The target is the bacterial small ribosomal subunit protein uS15.

Target sequence: MSLTAETKKEVFKKHNSKEADTGTAEGQIALFTAKIAEITEHLKANKKDLASQRALVLIVGRRRRLLKYLHSKDIERYRAIIKKLNLRK

Starting minibinder: DEEEKEKKKKARQAMDTLLDKIDELMEILEENDDEEDQEKAYEKARNEIIEEVKDLSEEDRKYFIHLFKRLYKIARRRNRRERRRRRRKKND

The two are predicted to dock like this:
Amino acid sequence: MSLTAETKKEVFKKHNSKEADTGTAEGQIALFTAKIAEITEHLKANKKDLASQRALVLIVGRRRRLLKYLHSKDIERYRAIIKKLNLRK
Amino acid sequence: DEEEKEKKKKARQAMDTLLDKIDELMEILEENDDEEDQEKAYEKARNEIIEEVKDLSEEDRKYFIHLFKRLYKIARRRNRRERRRRRRKKND
């Protein structure tokens, strides 16, 4: 099962992520987290989809870099997004 | 049923653990360019995944272990390719 376009919109909206906020770490972290969930559901049904496996690694890496950026710039925002999205670290 | 919900919860937890391990291995790949150390870290994480999924069905156990191996190999190949690009640029 994949994340619908409507559900992706709602995740983005909840973080107040508009064009001005597309560069914000929190908005992008939330979007990548939703994409990771979508890809992992897709892979359960399509276990040999190499393109999706490569996309998963790429997106996990991009989210990691944003989390490291936020951790270095504003630890309270980092802790807030970790708690909000139920992420480790 | 409660038992079925618990099995789904365990499978979700296993996926979350798998993704966390991949994230940790990606950091090790960036920080430590010793291939033997990278492979030791991978093997340790793989054994932890095996233990995490041991109570799941045989199909799910095989799926998670296989997926973890593929994701690590993808991450390793990307890391080694990027290191080669940096080395070439620096030598120019």
């Amino acid at each position: 099962m994949s994340l619908t376009a409507e559900t992706k919109k709602e995740v983005f909206k909840k973080h107040n992520s508009k064009e001005a906020d597309t560069g914000t770490a929190e908005g992008q972290i939330a979007l990548f987290t939703a994409k990771i969930a979508e890809i992992t559901e897709h892979l359960k049904a399509n276990k040999k989809d190499l393109a999706s496996q490569r996309a998963l690694v790429l997106i996990v890496g991009r989210r990691r870099r944003l989390l490291k950026y936020l951790h270095s710039k504003d630890i309270e925002r980092y802790r807030a997004i970790i708690k909000k999205l139920n992420l480790r670290k | 049923d409660e038992e079925e919900k618990e099995k789904k919860k365990k499978a979700r937890q296993a996926m979350d653990t798998l993704l966390d391990k991949i994230d940790e291995l990606m950091e090790i790949l960036e920080e430590n360019d010793d291939e033997e150390d990278q492979e030791k870290a991978y093997e340790k994480a793989r054994n932890e995944i095996i233990e995490e999924v041991k109570d799941l069905s045989e199909e799910d156990r095989k799926y998670f272990i296989h997926l973890f191996k593929r994701l690590y190999k993808i991450a390793r190949r990307r890391n080694r390719r990027e290191r080669r690009r940096r080395r070439r640029k620096k030598n120019d």

Every structure and every effect on binding here is computed, reflecting a prediction model's view of the interface rather than a measurement.

## Trial 1

What does Asp20→Glu + Ile74→Phe + Arg78→Met do to the starting binder?

Computed binding goes down, so the starting design remains the baseline. Glu20 loses the aspartate's salt bridge to target Arg88, while Met78 gains packing against target Val57 and Leu58. Phe74 meets target Gln53, Arg54 and Val57, as isoleucine does. Its ring may fit less well, but the substitutions' effects cannot be separated.

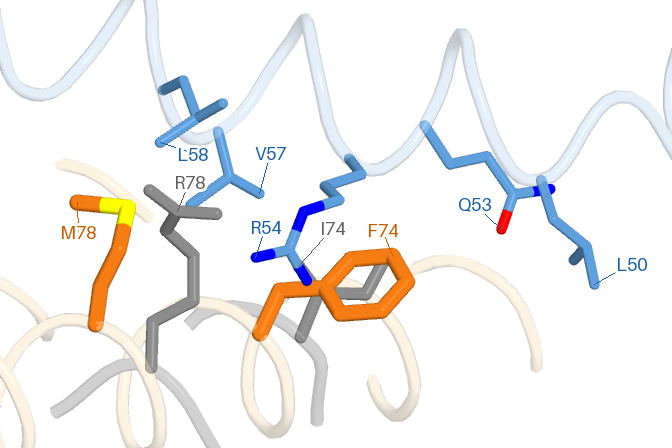
Ile74→Phe + Arg78→Met near target Arg54, Val57 and Leu58, with old side chains gray, new ones orange and target residues blue. Only one of the repeated predictions is pictured each time, with dashes for its possible hydrogen bonds; only those that persist from model to model count as bonds in the text.

## Trial 2

Does Asn47→Ala, in the binder's second helix, make a difference?

Predicted binding stays about the same, and the baseline stands. Neither side chain has a lasting target contact. The salt bridge from binder Glu30 to target Arg65 disappears, apparently at little cost.

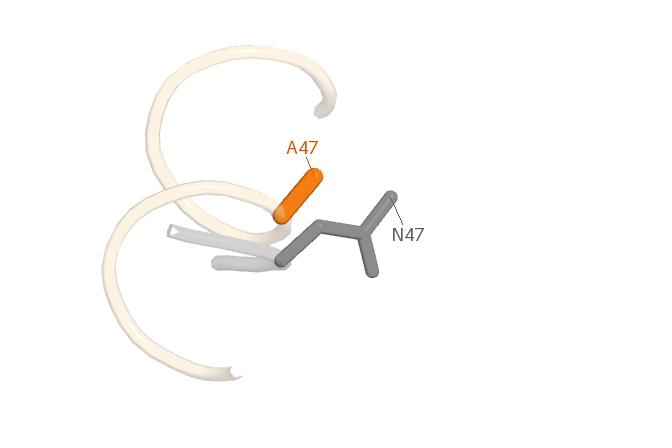
Asn47→Ala, with no target residue close enough to draw.

## Trial 3

How does the binder fare with Met26→Ser + Glu27→Tyr + Ile74→Met?

The modelled interaction gets far weaker, and the set is dropped. In the baseline, Met26 rests against target Val57 and Gly61, Ile74 also covers Val57, and Glu27 grazes target Arg64 and Lys68. Serine may be too short to reach the target, but this variant cannot be placed reliably, so its contacts are unknown.

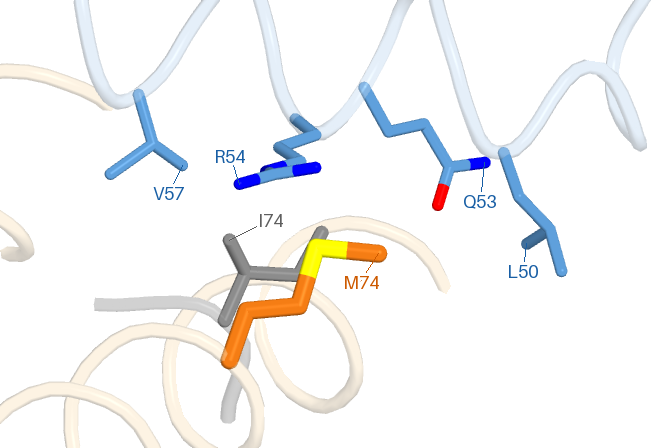
Ile74→Met beside target Gln53, Arg54 and Val57.

## Trial 4

What about Glu3→Ala, near the binder's amino terminus?

Computed binding is essentially unchanged. Position 3 does not engage the target with either side chain, and the baseline keeps its glutamate.

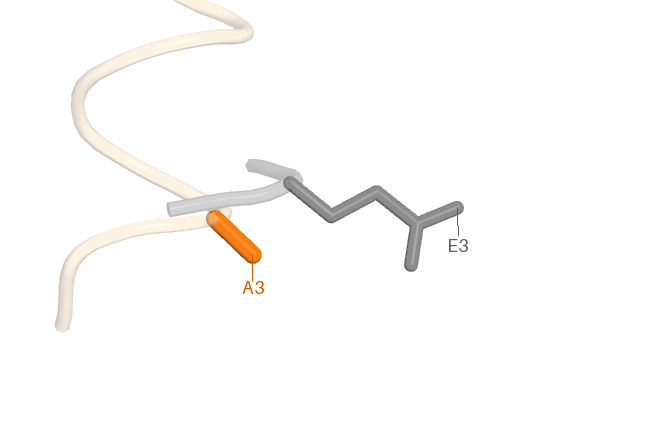
Glu3→Ala, with no target residue in range.

## Trial 5

What follows from Leu67→Thr in the binder's third helix?

This variant is predicted to bind more weakly, so leucine stays. Leu67 lies against target Gln53, whereas the shorter, more polar threonine makes no stable contact. The leucine's reach probably matters here.

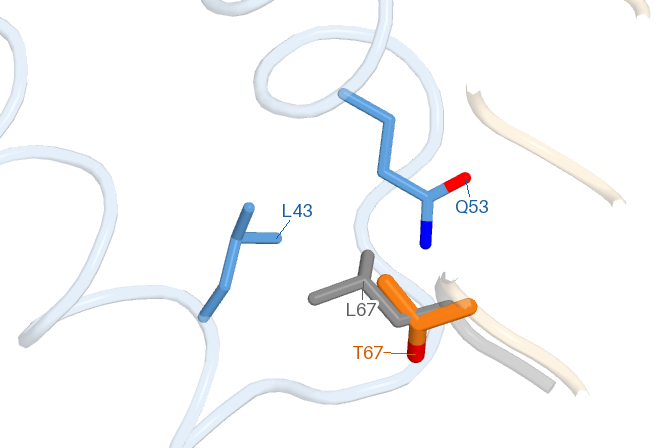
Leu67→Thr near target Leu43 and Gln53.

## Trial 6

What happens when Tyr63→Ala removes a ring from the same helix?

The modelled interaction holds roughly level, and the baseline is retained. Alanine still touches target Lys47, although binder Glu59 loses its salt bridge to that lysine. New packing elsewhere, including binder Met15 against target Lys44, may compensate.

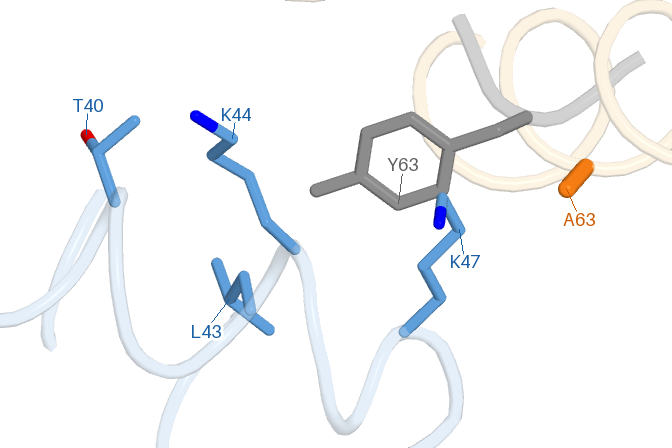
Tyr63→Ala near target Leu43, Lys44 and Lys47.

## Trial 7

How does the charge reversal Glu30→Arg in the binder's first helix play out?

It is computed to be unfavorable and is not kept. Glu30 forms salt bridges with target Arg64 and Arg65, while arginine puts a positive charge beside Arg64. Trading attraction for repulsion is the likely cause.

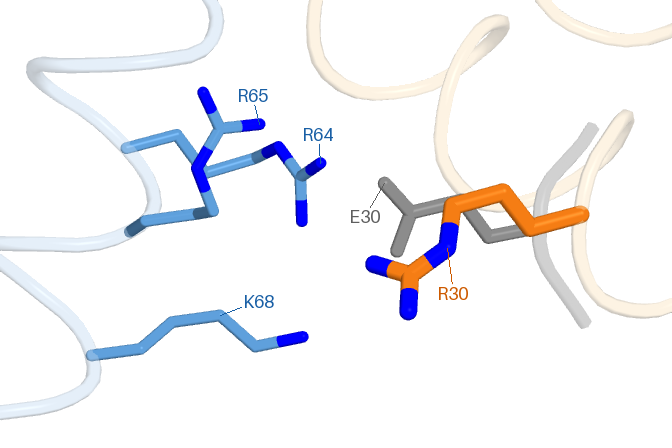
Glu30→Arg near target Arg64, Arg65 and Lys68.

## Trial 8

Does Asp37→Val in the binder's second helix change anything?

There is no clear change in predicted binding, so aspartate stays. Neither the acid nor the hydrophobic valine keeps in contact with the target.

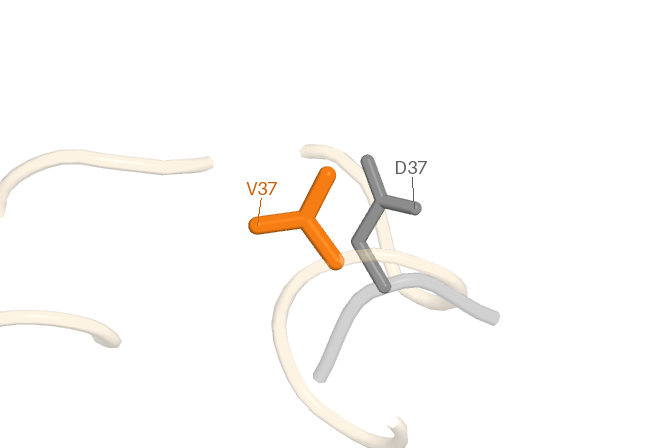
Asp37→Val, with no target residue near enough to show.

## Trial 9

What comes of Leu19→Tyr + Asp20→Glu + Glu27→Val, all on the binder's first helix?

Computed binding falls sharply, and the baseline stands. Beforehand, Leu19 sits against target Leu56 and Asp20 pairs with target Arg88; afterward, no dependable binding arrangement emerges. A hydroxyl in a hydrophobic patch, or less negative charge near target Arg64 and Lys68, could contribute, but neither is tested alone.

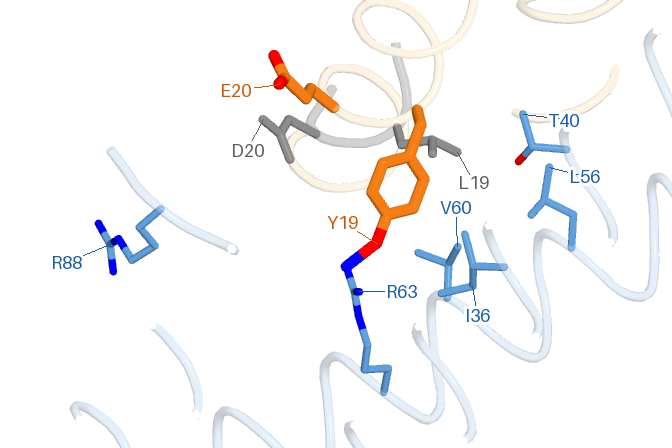
Leu19→Tyr + Asp20→Glu near target Leu56, Val60 and Arg88.

## Trial 10

What is the effect of Glu6→Leu, early in that helix?

The modelled interaction is about as strong as before, and the substitution is left out. Like the glutamate, the leucine finds no regular partner on the target.

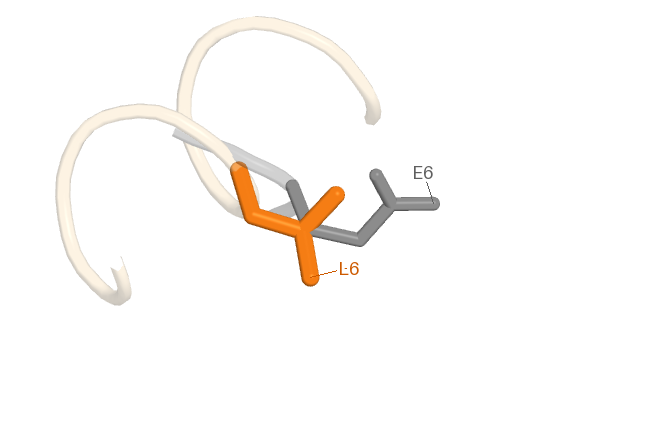
Glu6→Leu, with no target residue within drawing distance.

## Trial 11

Where does Asp23→Tyr + Glu59→Asn + Ile74→Leu leave the binder?

It is predicted to bind more weakly, so none of these carries forward. Tyr23 exchanges a salt bridge to target Arg64 for packing on target Val60, and Asn59 gives up the bridge to target Lys47. Leu74 keeps the isoleucine's partners. Removing acids opposite a basic surface plausibly hurts, even though binder Glu27 now pairs with Arg64, but the change at 74 may also matter.

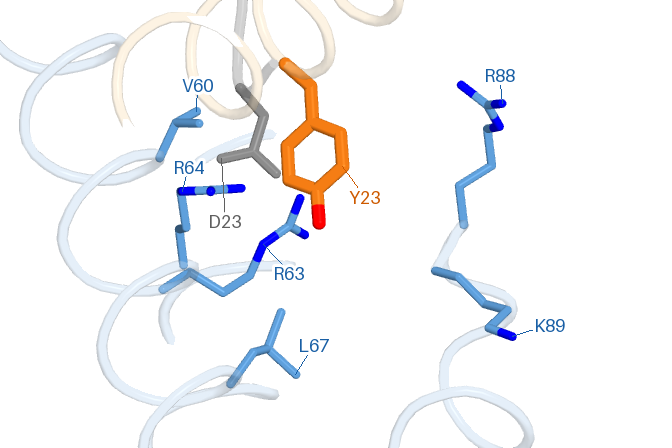
Asp23→Tyr near target Val60, Arg63 and Arg64.

## Trial 12

How does the interface respond to Asp20→Asn + Leu71→Glu + Glu82→Met?

The modelled interaction weakens, and the set is discarded. Leu71 nestles against target Gln53, Leu56 and Val57, but Glu71 retains only Val57, and the binder shifts on the target. Asn20 loses the bridge to target Arg88, while position 82 stays out of contact. A charge in a largely hydrophobic patch is a reasonable suspect, though it is not isolated.

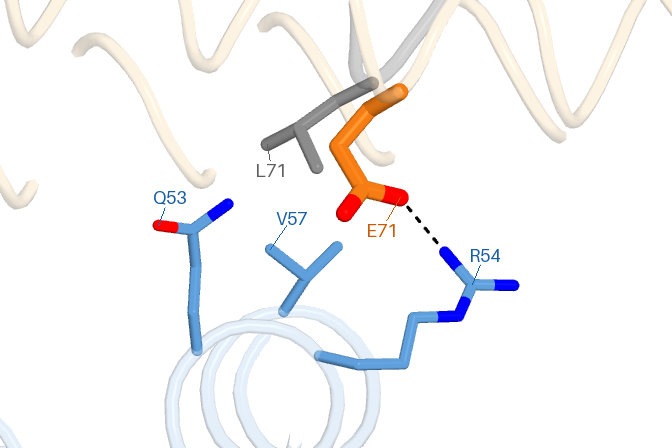
Leu71→Glu near target Gln53, Arg54 and Val57, with the old binder overlaid on the new pose.

## Trial 13

What does Asp20→Tyr do on its own?

Computed binding hardly moves, and Asp20 stays. Tyrosine leaves target Arg88 to lean on target Lys89, while binder Glu27 gains a salt bridge to target Arg64. The Arg88 bridge therefore seems replaceable.

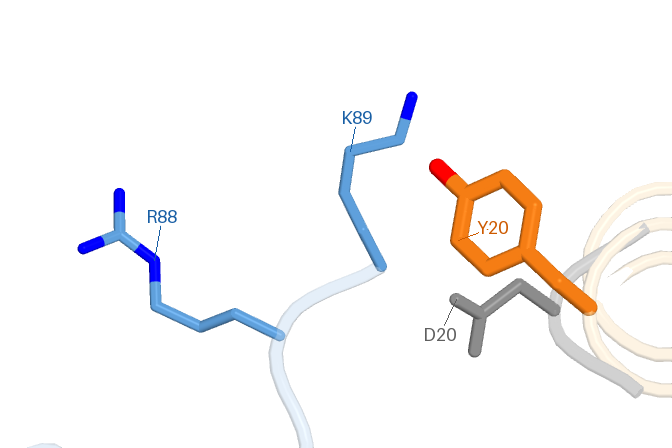
Asp20→Tyr beside target Arg88 and Lys89.

## Trial 14

And Tyr63→Gln + Ala75→Val + Glu82→Tyr, along the binder's third helix?

The combination is computed to be unfavorable and is set aside. Gln63 still meets target Lys47, Val75 presses more closely on target Val57, and Tyr82 has no consistent partner. Binder Glu59 loses its bridge to Lys47, but that also happens with Tyr63→Ala, so the contacts do not explain the decline.

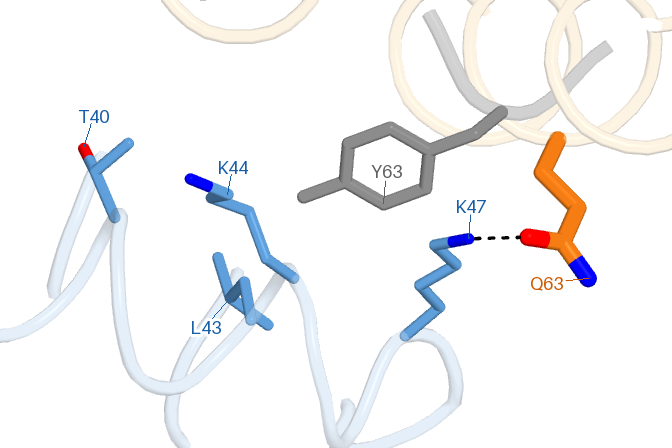
Tyr63→Gln near target Leu43, Lys44 and Lys47.

## Trial 15

What happens with Asp23→Glu + Tyr63→Phe + Arg78→Leu?

Computed binding goes up substantially, and this becomes the baseline. The longer Glu23 reaches target Val60 and forms a salt bridge with target Arg63, while binder Glu27 takes over target Arg64. Binder Phe63 keeps the contact with target Lys47. Leu78 settles against target Leu58, which the arginine only brushes, and removes a positive charge facing a basic protein. Better charge pairing and hydrophobic packing may both help, but no single substitution can take the credit.

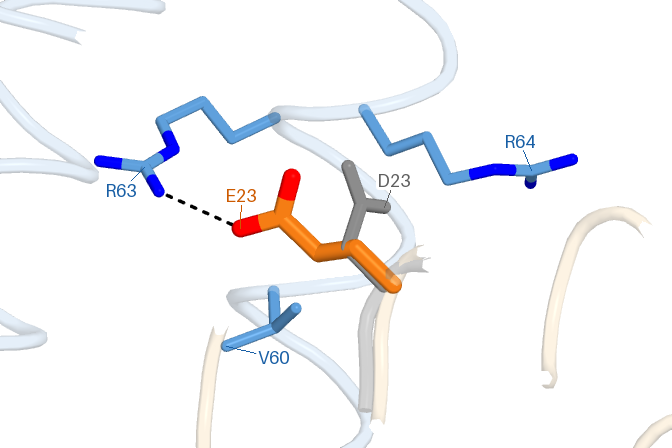
Asp23→Glu near target Val60, Arg63 and Arg64.

## Trial 16

How does Met26→Gln affect this new baseline?

The variant is predicted to bind more tightly and becomes the baseline in turn. Met26 lies across target Val57, Val60, Gly61 and Arg64. Glutamine instead makes hydrogen bonds to Arg64 and to the backbone of Val57. With similar reach, its amide appears to satisfy polar groups that methionine can only cover.

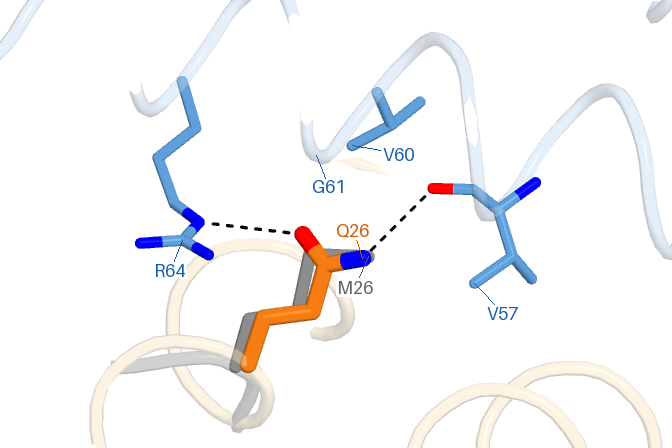
Met26→Gln among target Val57, Val60, Gly61 and Arg64.

## Trial 17

What does Ile74→Tyr do in the binder's third helix?

The modelled interaction becomes much weaker, so isoleucine remains. Both side chains contact target Gln53, Arg54 and Val57, so the partners alone do not account for the drop. The site may prefer isoleucine's compact, branched shape, which would fit the earlier declines in sets containing Phe74, Met74 or Leu74.

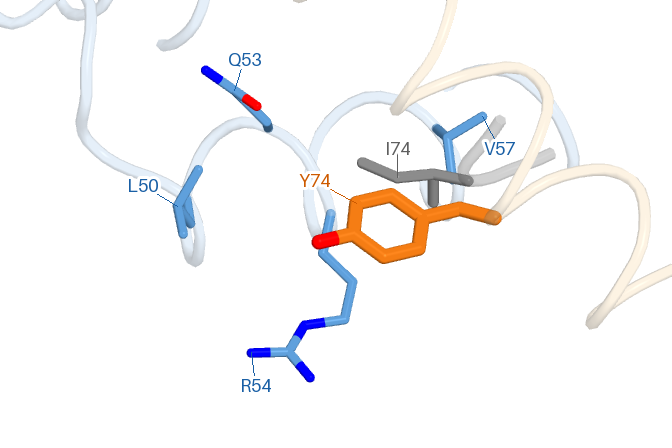
Ile74→Tyr near target Leu50, Gln53, Arg54 and Val57.

## Trial 18

Does Leu19→Phe in the binder's first helix alter the picture?

Predicted binding is much the same, and leucine is retained. The ring extends the contact from target Leu56 to Ile36 and Val60 as well. Meanwhile, binder Glu23 replaces Asp20 in the bridge to target Arg88 and lets go of target Lys89, which may offset the extra packing.

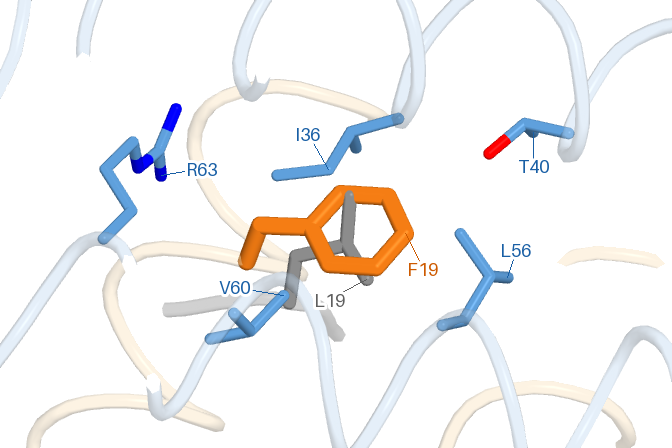
Leu19→Phe near target Ile36, Leu56 and Val60.

## The resulting design

The best design comes from trial 16 and carries Asp23→Glu + Met26→Gln + Tyr63→Phe + Arg78→Leu. It is predicted to bind far more tightly than the start, with a confidently modelled interface.

Final sequence: DEEEKEKKKKARQAMDTLLDKIEELQEILEENDDEEDQEKAYEKARNEIIEEVKDLSEEDRKFFIHLFKRLYKIARRLNRRERRRRRRKKND

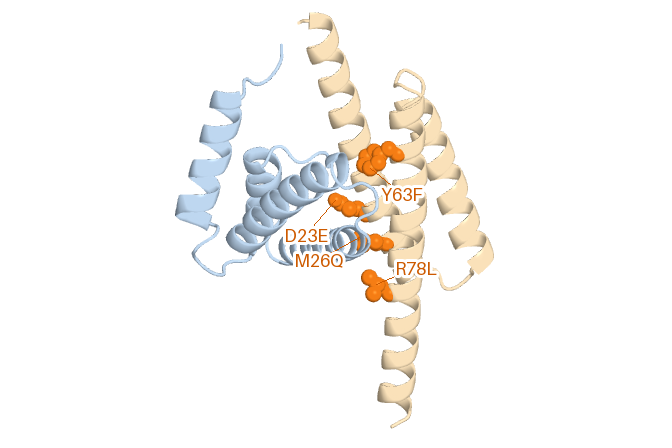
The final complex, with the target pale blue, the binder pale orange and side chains that differ from the start as orange spheres.

What does this target want from a binder?

The predictions favor acids along the binder's first helix: Glu23 for target Arg63 and Lys89, Glu27 for target Arg64 and Lys68, and Glu30 for target Arg64 and Arg65. Binder Asp20 pairs with target Arg88 but seems less essential. At binder position 26, a hydrogen-bonding glutamine is preferred to methionine.

They also favor aliphatic packing, with binder Leu19, Leu67, Leu71, Ile74 and Leu78 covering the target helix from Gln53 to Leu58. Binder Phe63 meets target Leu43 and Lys47, although alanine is tolerated there in the starting design. Substitutions at binder positions 3, 6, 37 and 47 make little difference.

The clearest things to avoid in the binder, by these predictions, are arginine at 30, threonine at 67 and especially tyrosine at 74. Combined substitutions also suggest, less firmly, avoiding a charge at 71 or the removal of acids that face the target.